Fitting a minibinder to a BrnT family toxin

The site on this BrnT family toxin from Alphaproteobacteria posed a problem of mixed chemistry. Acidic side chains lay among hydrophobic ones on its strands and loops, beside a helical stretch carrying both kinds of charge. A binder for such a surface has to cover nonpolar patches while leaving polar groups either a partner or access to water.

The target sequence: MDLEYDEEKRQRTLRERGLNFSDATKVFDSLEIELVDDRFDYGEVRIISFGQIDDRPVAIVWTPRGTHRRRIISMRYVHEREIEARKRALD

The starting design, a 90-residue minibinder: HAQLLFMLKTKEQEKVKKKFSKKIEKLFKKYNLKDGKHKIKIYKGEQGKQVAATVRIKEENKDFEKELEKELKEEFPGVEVHKLPYKERR

Backbone model:
């Protein structure tokens, strides 16, 4: 699986949040839930994935670029209550 | 829970949306999946025109999943299929 991203956005996110887009595989390897992110009309399919980096919950918004490449849009730390709220919304 | 995402680049967005919906609903009935849900969205953005269908069922059903993938791939060979994991409570 290959990753791509806007390099300036990667650097800003690393500086401002301490999260590196290149570490997205850690989240994907610890997935708890993935959802289609339809909170806005982004003009494309977006997926939000919830997992962990170093035992801290992290959310990634990304979009497919074929079946083997993922474009990372954003990464942020989240609280477990957000993850549980997202699970309840699917029920 | 099981979730499937089907994505197709196409200029015939409304026609494909109707065909996706018809096949999904047909298979919900065939497998007696009354709690099945689907949402189909049309996108027009930098990546081009797309139709995407999200299909959710409360319990995993491999026969339904395989048949839906097969039927959509047969009619639309360019369709991409993504299985979206969902783990129960931690």
């Amino acid at each position: 699986m290959d990753l791509e991203y806007d390099e300036e956005k990667r650097q800003r996110t690393l500086r401002e949040r301490g999260l590196n887009f290149s570490d997205a595989t850690k989240v994907f390897d610890s997935l708890e839930i993935e959802l289609v992110d339809d909170r806005f009309d982004y003009g494309e399919v977006r997926i939000i994935s919830f997992g962990q980096i170093d035992d801290r919950p992290v959310a990634i918004v990304w979009t497919p670029r074929g079946t083997h490449r993922r474009r990372i849009i954003s990464m942020r730390y989240v609280h477990e209550r957000e993850i549980e709220a997202r699970k309840r919304a699917l029920d | 829970h099981a979730q499937l995402l089907f994505m197709l680049k196409t200029k015939e967005q409304e026609k494909v949306k109707k065909k996706f919906s018809k096949k999904i609903e047909k298979l919900f009935k065939k497998y007696n999946l009354k709690d099945g849900k689907h949402k189909i969205k049309i996108y027009k953005g930098e990546q081009g025109k797309q139709v995407a269908a999200t299909v959710r069922i409360k319990e995993e059903n491999k026969d339904f999943e395989k048949e839906l993938e097969k039927e959509l791939k047969e009619e639309f060979p360019g369709v991409e299929v993504h299985k979206l994991p969902y783990k129960e409570r931690r």

Nothing was measured at the bench, and all structures and binding outcomes here were computed. In each round, a script made one or more substitutions in the best binder so far, called the reference, which was replaced only when a variant did better.

Round 1. With methionine 7 to glutamine, lysine 39 to glutamine, arginine 56 to methionine and glutamate 80 to aspartate, predicted binding went down. On the binder's strands, position 7 lost target Pro64, position 39 its salt bridge to target Asp38, and position 56 its contact with target Leu90. Binder Lys41 took over the salt bridge and Asp80 hydrogen-bonded to target Thr67, apparently too little compensation.

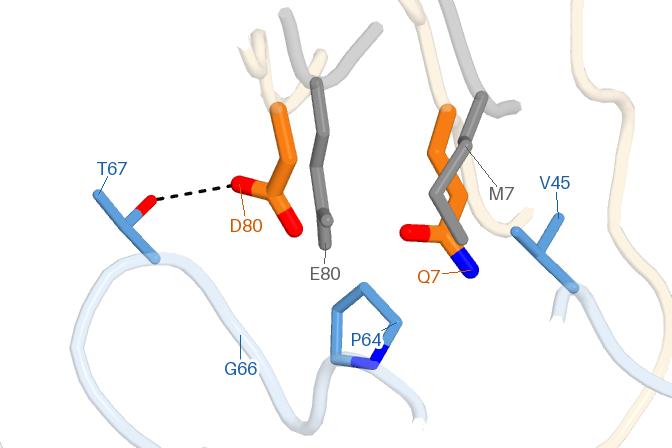
Methionine 7 to glutamine and glutamate 80 to aspartate, with old side chains gray, new ones orange, and target Val45, Pro64, Gly66 and Thr67 blue. Each close-up shows one of several predicted models, with close polar atoms joined by dashes; the text counts only contacts that most of the models share.

Round 2. Consider lysine 87 to arginine: relative to the reference, modelled affinity was about the same. Either loop residue lay against target Glu32 and hydrogen-bonded with target Leu31, Glu32 and Lys87, largely through its own backbone. Binder Arg89 lost its salt bridge to target Glu84 at no evident cost.

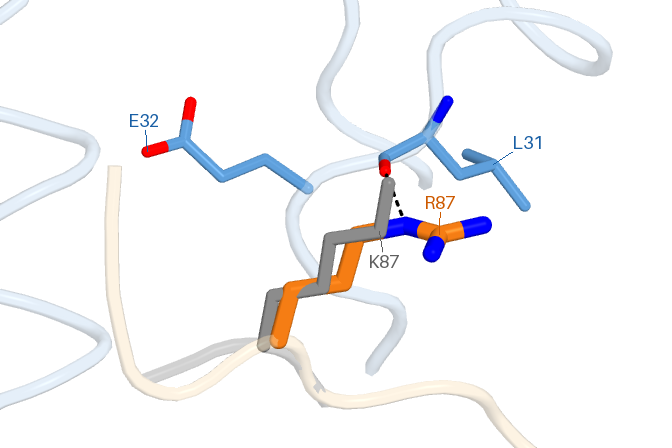
Lysine 87 to arginine, beside target Leu31 and Glu32.

Round 3. Glutamine 3 to tyrosine, tyrosine 43 to glutamine, threonine 54 to valine and tyrosine 86 to asparagine together seemed to hurt predicted binding badly. The binder's Tyr86 had rested on target Ile33, Lys87 and Leu90, a patch that the small, polar asparagine abandoned. Gln43 made new hydrogen bonds, but Tyr3 lost the bond to target Glu34's backbone, and the binder shifted.

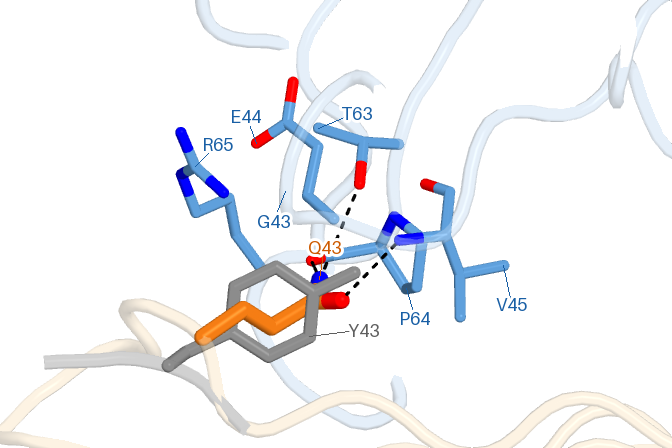
Tyrosine 43 to glutamine near target Glu44, Val45, Thr63 and Pro64, with the old binder overlaid on the new pose.

Round 4. For tyrosine 43 to isoleucine, glutamine 47 to serine, tyrosine 86 to asparagine and arginine 90 to tyrosine, the computed binding verdict was much worse. The binder docked differently, with position 43 moving from target Gly43, Glu44 and Val45 to target Glu34, Leu35 and Val36. The same tyrosines had gone in round 3, suggesting that one or both helped set the orientation.

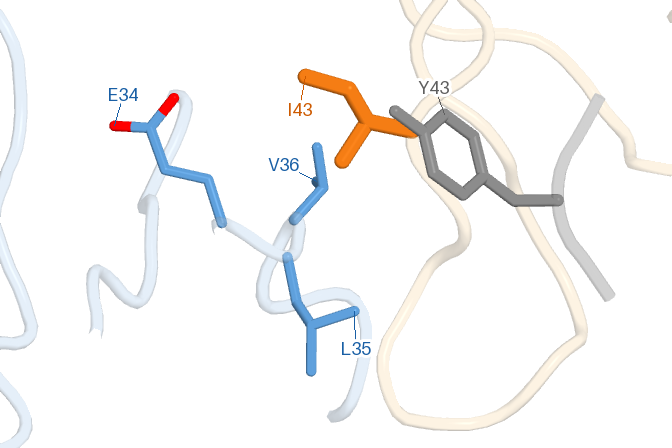
Tyrosine 43 to isoleucine near target Glu34, Leu35 and Val36, with the old binder overlaid on the new pose.

Round 5. The short version for threonine 54 to valine was likely no change in predicted binding. On the third strand, swapping a hydroxyl for a methyl turned a glancing contact with target Val36 into packing, but without apparent benefit, so threonine stayed.

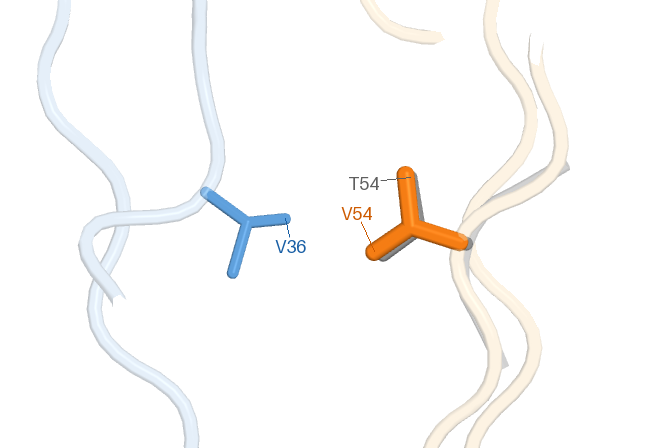
Threonine 54 to valine, beside target Val36.

Round 6. Histidine 1 to leucine appeared beneficial to modelled binding and entered the reference. The binder's first residue traded a hydrogen bond to target Asp91 for packing against target Leu90. Pairing leucines probably paid more than a polar bond at a chain end, where water competes easily.

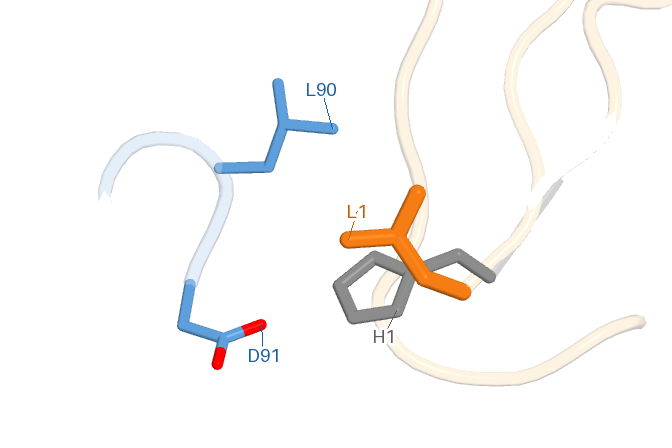
Histidine 1 to leucine, beside target Leu90 and Asp91.

Round 7. With glutamine 3 to glutamate, glutamate 80 to arginine, leucine 84 to valine and glutamate 88 to lysine, predicted binding fell steeply. Binder Gln3 had touched target Leu90 and hydrogen-bonded to target Glu34's backbone. Glutamate did neither, perhaps because it lacks the amide donor and brings negative charge to an acidic surface. Although hydrogen bonds formed elsewhere, binder Pro85 also lost its backbone bond with target Glu34.

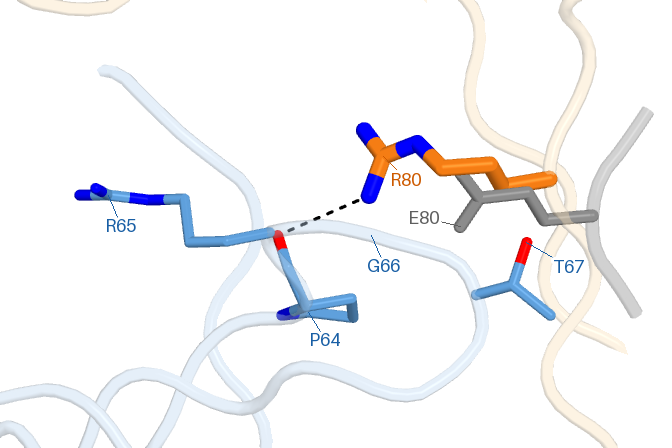
Glutamate 80 to arginine, beside target Pro64, Arg65, Gly66 and Thr67.

Round 8. Consider lysine 44 to tyrosine: computed affinity was far below the reference's, and the binder could not be placed reliably. This second-strand lysine had only grazed target Gly43, so its contacts did not explain the loss.

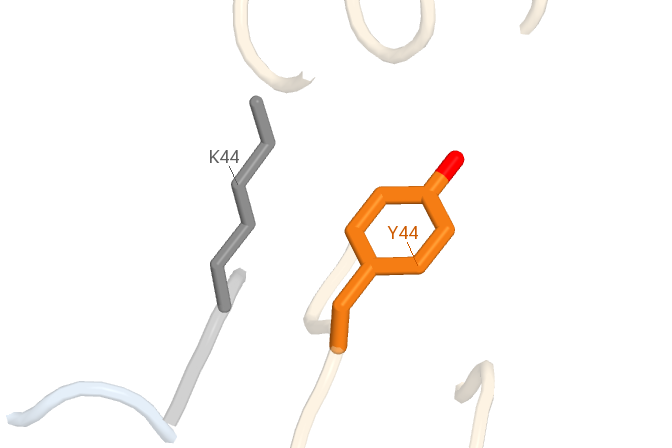
Lysine 44 to tyrosine, overlaid on the earlier pose, with no target residue near enough to draw.

Round 9. Leucine 5 to tryptophan seemed to hurt predicted binding severely. From the first strand, leucine had sat against target Val36 and Ile47. Tryptophan also reached target Val45 and Pro64, but binder Met7 lost both of those and binder His82 lost Pro64. The large ring probably crowded out its neighbours.

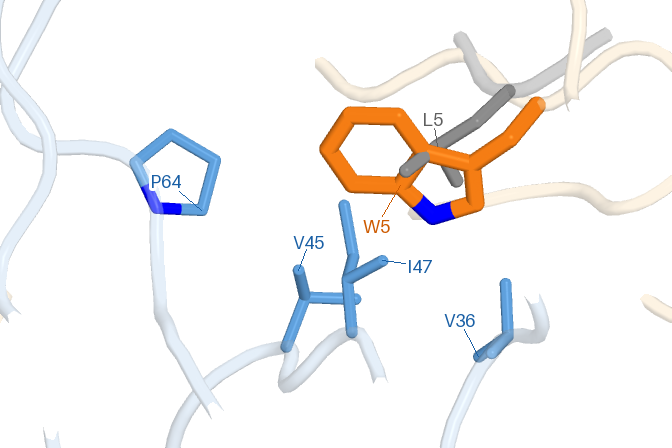
Leucine 5 to tryptophan, among target Val36, Val45, Ile47 and Pro64.

Round 10. For glycine 45 to glutamine, the modelled binding verdict was worse. A backbone hydrogen bond with target Gly43 gave way to simple packing, and binder Gln47 left target Arg65. Glycine may have allowed a loop shape that glutamine could not easily adopt.

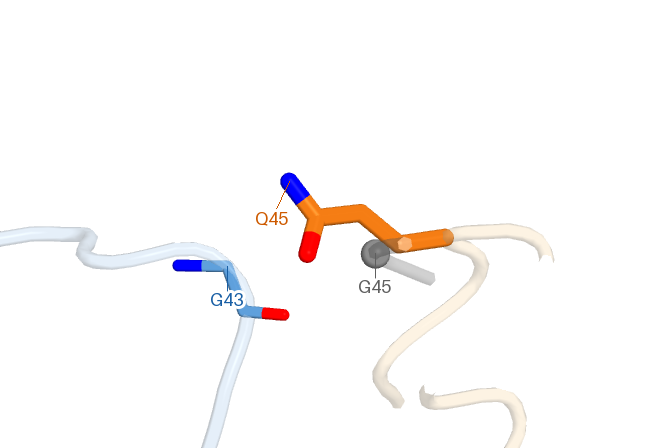
Glycine 45 to glutamine, beside target Gly43.

Round 11. The short version for lysine 37 to leucine was much weaker expected binding, with no dependable bound structure. The second-strand lysine had merely brushed target Asp91. Its charge may have mattered at a distance, but direct contacts left the result unexplained.

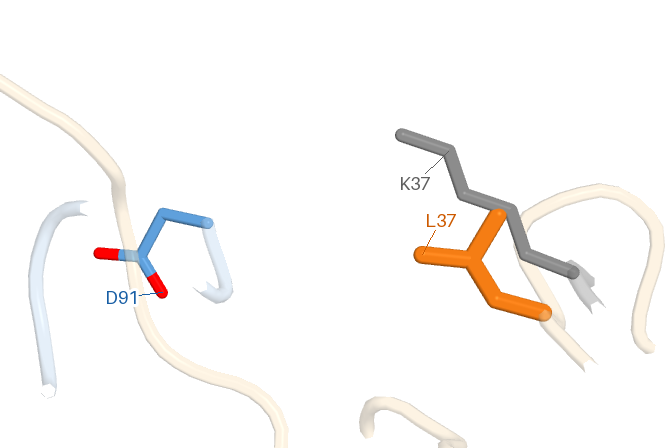
Lysine 37 to leucine near target Asp91, overlaid on the earlier pose.

Round 12. Proline 85 to valine appeared beneficial to predicted binding and joined Leu1 in the reference. Valine kept this loop position's contacts with target Leu31 and Glu34, reached target Glu32, and added a hydrogen bond from its backbone to Glu34. Proline has no backbone NH to donate, so supplying one plausibly contributed.

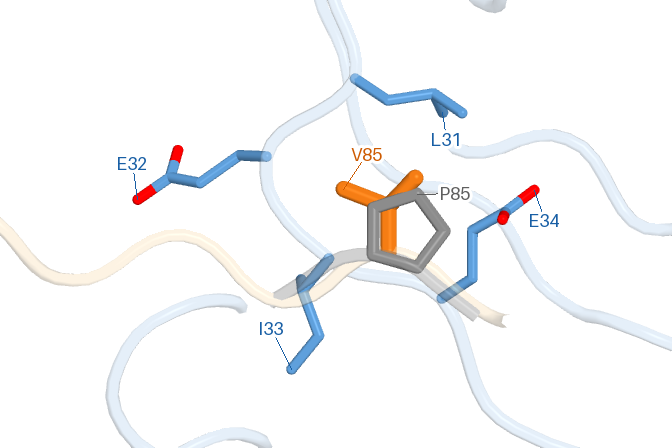
Proline 85 to valine, beside target Leu31, Glu32, Ile33 and Glu34.

Round 13. With lysine 39 to tyrosine, glutamate 46 to tyrosine, valine 85 to arginine and lysine 87 to glutamate, computed binding dropped sharply, and no trustworthy pose emerged. The set removed target Asp38's salt-bridge partner and put an acid where the binder had met target Glu32. Either could have hurt, but neither was tested alone.

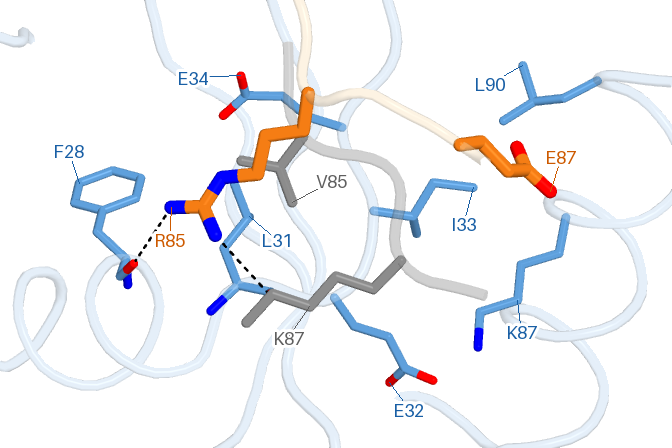
Valine 85 to arginine and lysine 87 to glutamate, near target Leu31, Glu32, Glu34 and Lys87.

Round 14. Consider leucine 5 to isoleucine, threonine 54 to methionine, leucine 84 to tyrosine and lysine 87 to valine: predicted affinity was greatly lowered, and the binder's placement became uncertain. Binder Leu5 and Leu84 had both leaned on target Ile47, with Thr54 near target Val36. Reshaping them together may have spoiled a close hydrophobic fit.

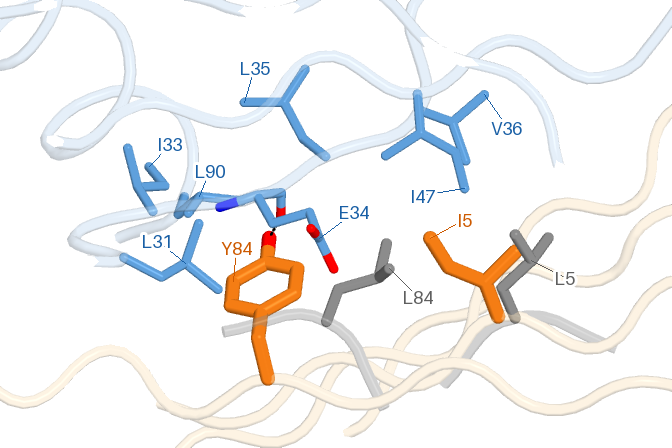
Leucine 84 to tyrosine and leucine 5 to isoleucine, near target Glu34, Leu35, Val36 and Ile47.

Round 15. Lysine 87 to arginine, now on the reference carrying Leu1 and Val85, seemed to hurt modelled binding badly. Arginine held none of lysine's contacts with target Leu31, Glu32 and Lys87, although binder Arg56 gained a bond to target Leu90's backbone. Why a substitution tolerated in round 2 came loose here was unclear.

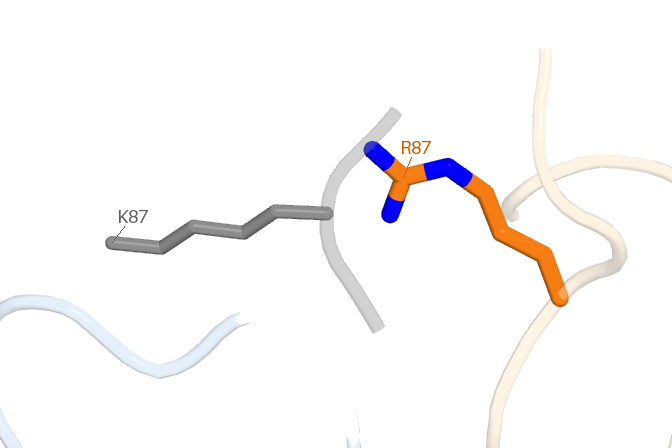
Lysine 87 to arginine, with the old binder overlaid on the new pose and no target residue near enough to draw.

Round 16. For methionine 7 to isoleucine, valine 79 to leucine, histidine 82 to tyrosine and lysine 87 to arginine, the predicted binding verdict was better, and all four entered the reference. On the fourth strand, Tyr82 kept the contact with target Pro64 and added a hydrogen bond to target Gly66's backbone. Ile7 held target Val45 but not Pro64, Leu79 made no lasting contact, and Arg87 retained backbone bonds to target Glu32 and Lys87. Tyrosine's longer reach may have helped, though no substitution could be credited alone.

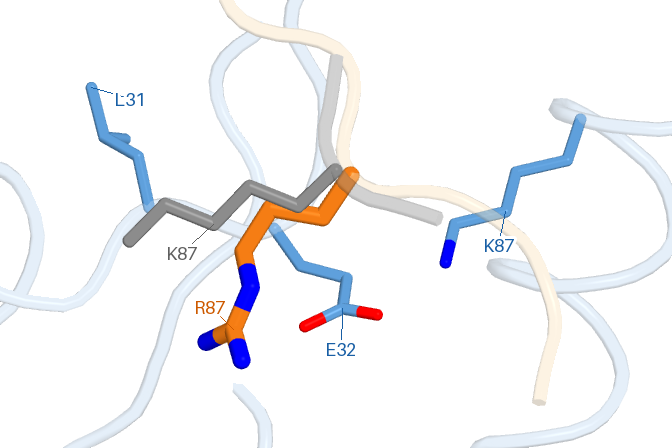
Lysine 87 to arginine, beside target Leu31, Glu32 and Lys87.

Round 17. The short version for leucine 5 to tryptophan, lysine 44 to leucine, glutamine 50 to leucine and arginine 87 to aspartate was far poorer expected binding, without a credible pose. Suspects included the tryptophan, already harmful alone, another replacement of binder Lys44, and an acid at the position facing target Glu32.

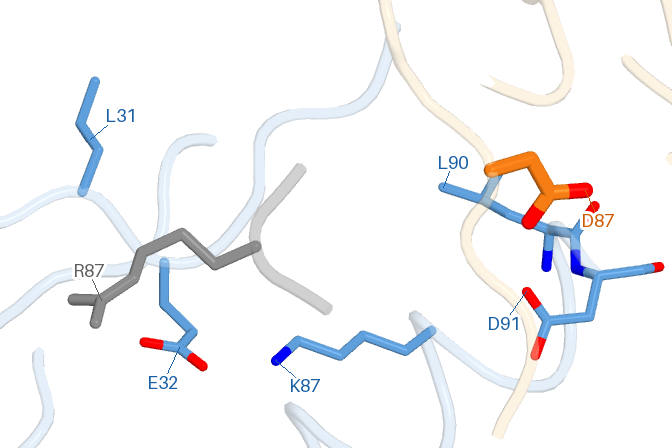
Arginine 87 to aspartate near target Leu31, Glu32, Lys87 and Asp91, overlaid on the earlier pose.

Round 18. Leucine 1 to tyrosine, glutamine 3 to arginine, tyrosine 43 to serine and leucine 84 to arginine appeared highly detrimental to computed binding, leaving the docking unresolved. The old residues had covered target Leu90, Glu34, Val45 and Ile47, among others. Charged or small polar replacements probably suited the nonpolar parts of that surface poorly.

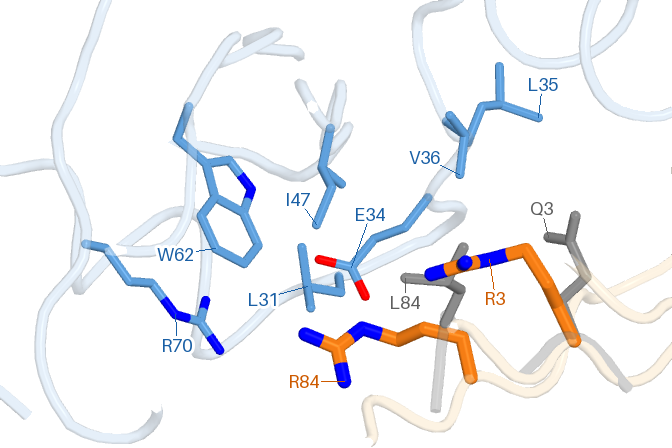
Leucine 84 to arginine and glutamine 3 to arginine near target Glu34, Val36 and Ile47, overlaid on the earlier pose.

Round 19. With arginine 56 to lysine, predicted binding stayed about level. On the third strand, a faint contact with target Leu90 became a hydrogen bond to its backbone, perhaps worth little more than bonding to water. The reference kept arginine.

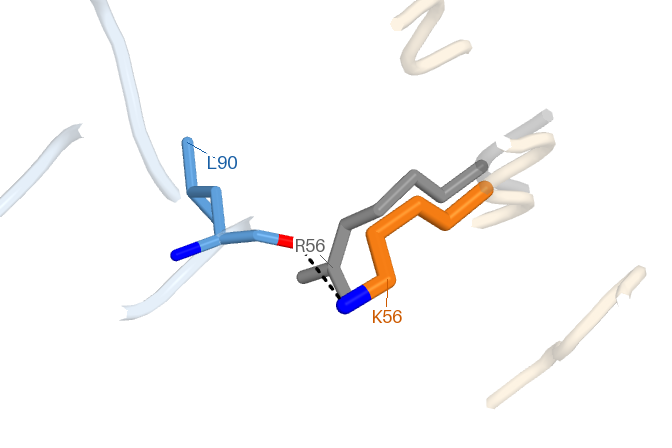
Arginine 56 to lysine, beside target Leu90.

The best design was the one from round 16, carrying Leu1, Ile7, Leu79, Tyr82, Val85 and Arg87. It had a confidently modelled interface and was predicted to bind far better than the start.

Its sequence: LAQLLFILKTKEQEKVKKKFSKKIEKLFKKYNLKDGKHKIKIYKGEQGKQVAATVRIKEENKDFEKELEKELKEEFPGLEVYKLVYRERR

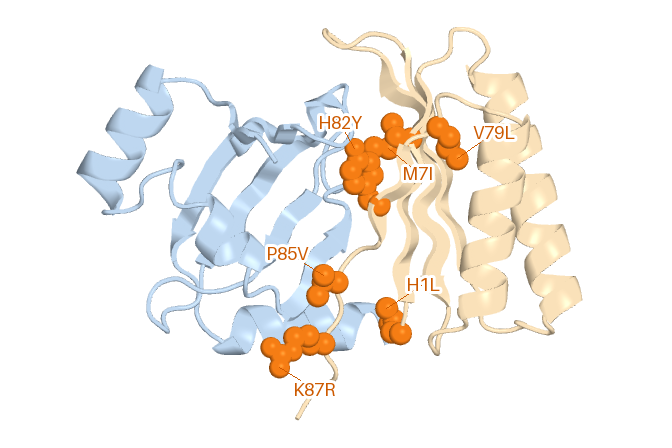
The final complex, with the target pale blue, the binder pale orange and side chains that differ from the start as orange spheres.

For this target, the predictions favored moderately sized hydrophobic side chains on the nonpolar patches: binder Leu1 on target Leu90, and binder Leu5, Ile7 and Leu84 across target Val36, Val45 and Ile47. The preferred design also used tyrosines where packing and polar groups met, at position 43 against the target's Gly43 to Val45 loop, at 82 against target Pro64 and Gly66, and at 86 against target Ile33, Lys87 and Leu90. Evidence for the tyrosines, Ile7 and Leu84 came only from contacts and grouped substitutions.

The predictions also favored hydrogen bonds along the target's Glu32 to Glu34 strand, made by binder Gln3 and the backbones of positions 85 and 87. Valine suited 85 better than proline, and 87 took lysine or, depending on the surrounding sequence, arginine. Binder Gly45 was worth keeping, as were Lys37 and Lys44 despite their slight contacts, and probably Lys39 opposite target Asp38. They disfavored tryptophan at position 5, and combinations that put acids at 3 or 87 or removed Tyr43 and Tyr86. An extra contact was not enough in itself, particularly when it cost neighbouring residues theirs.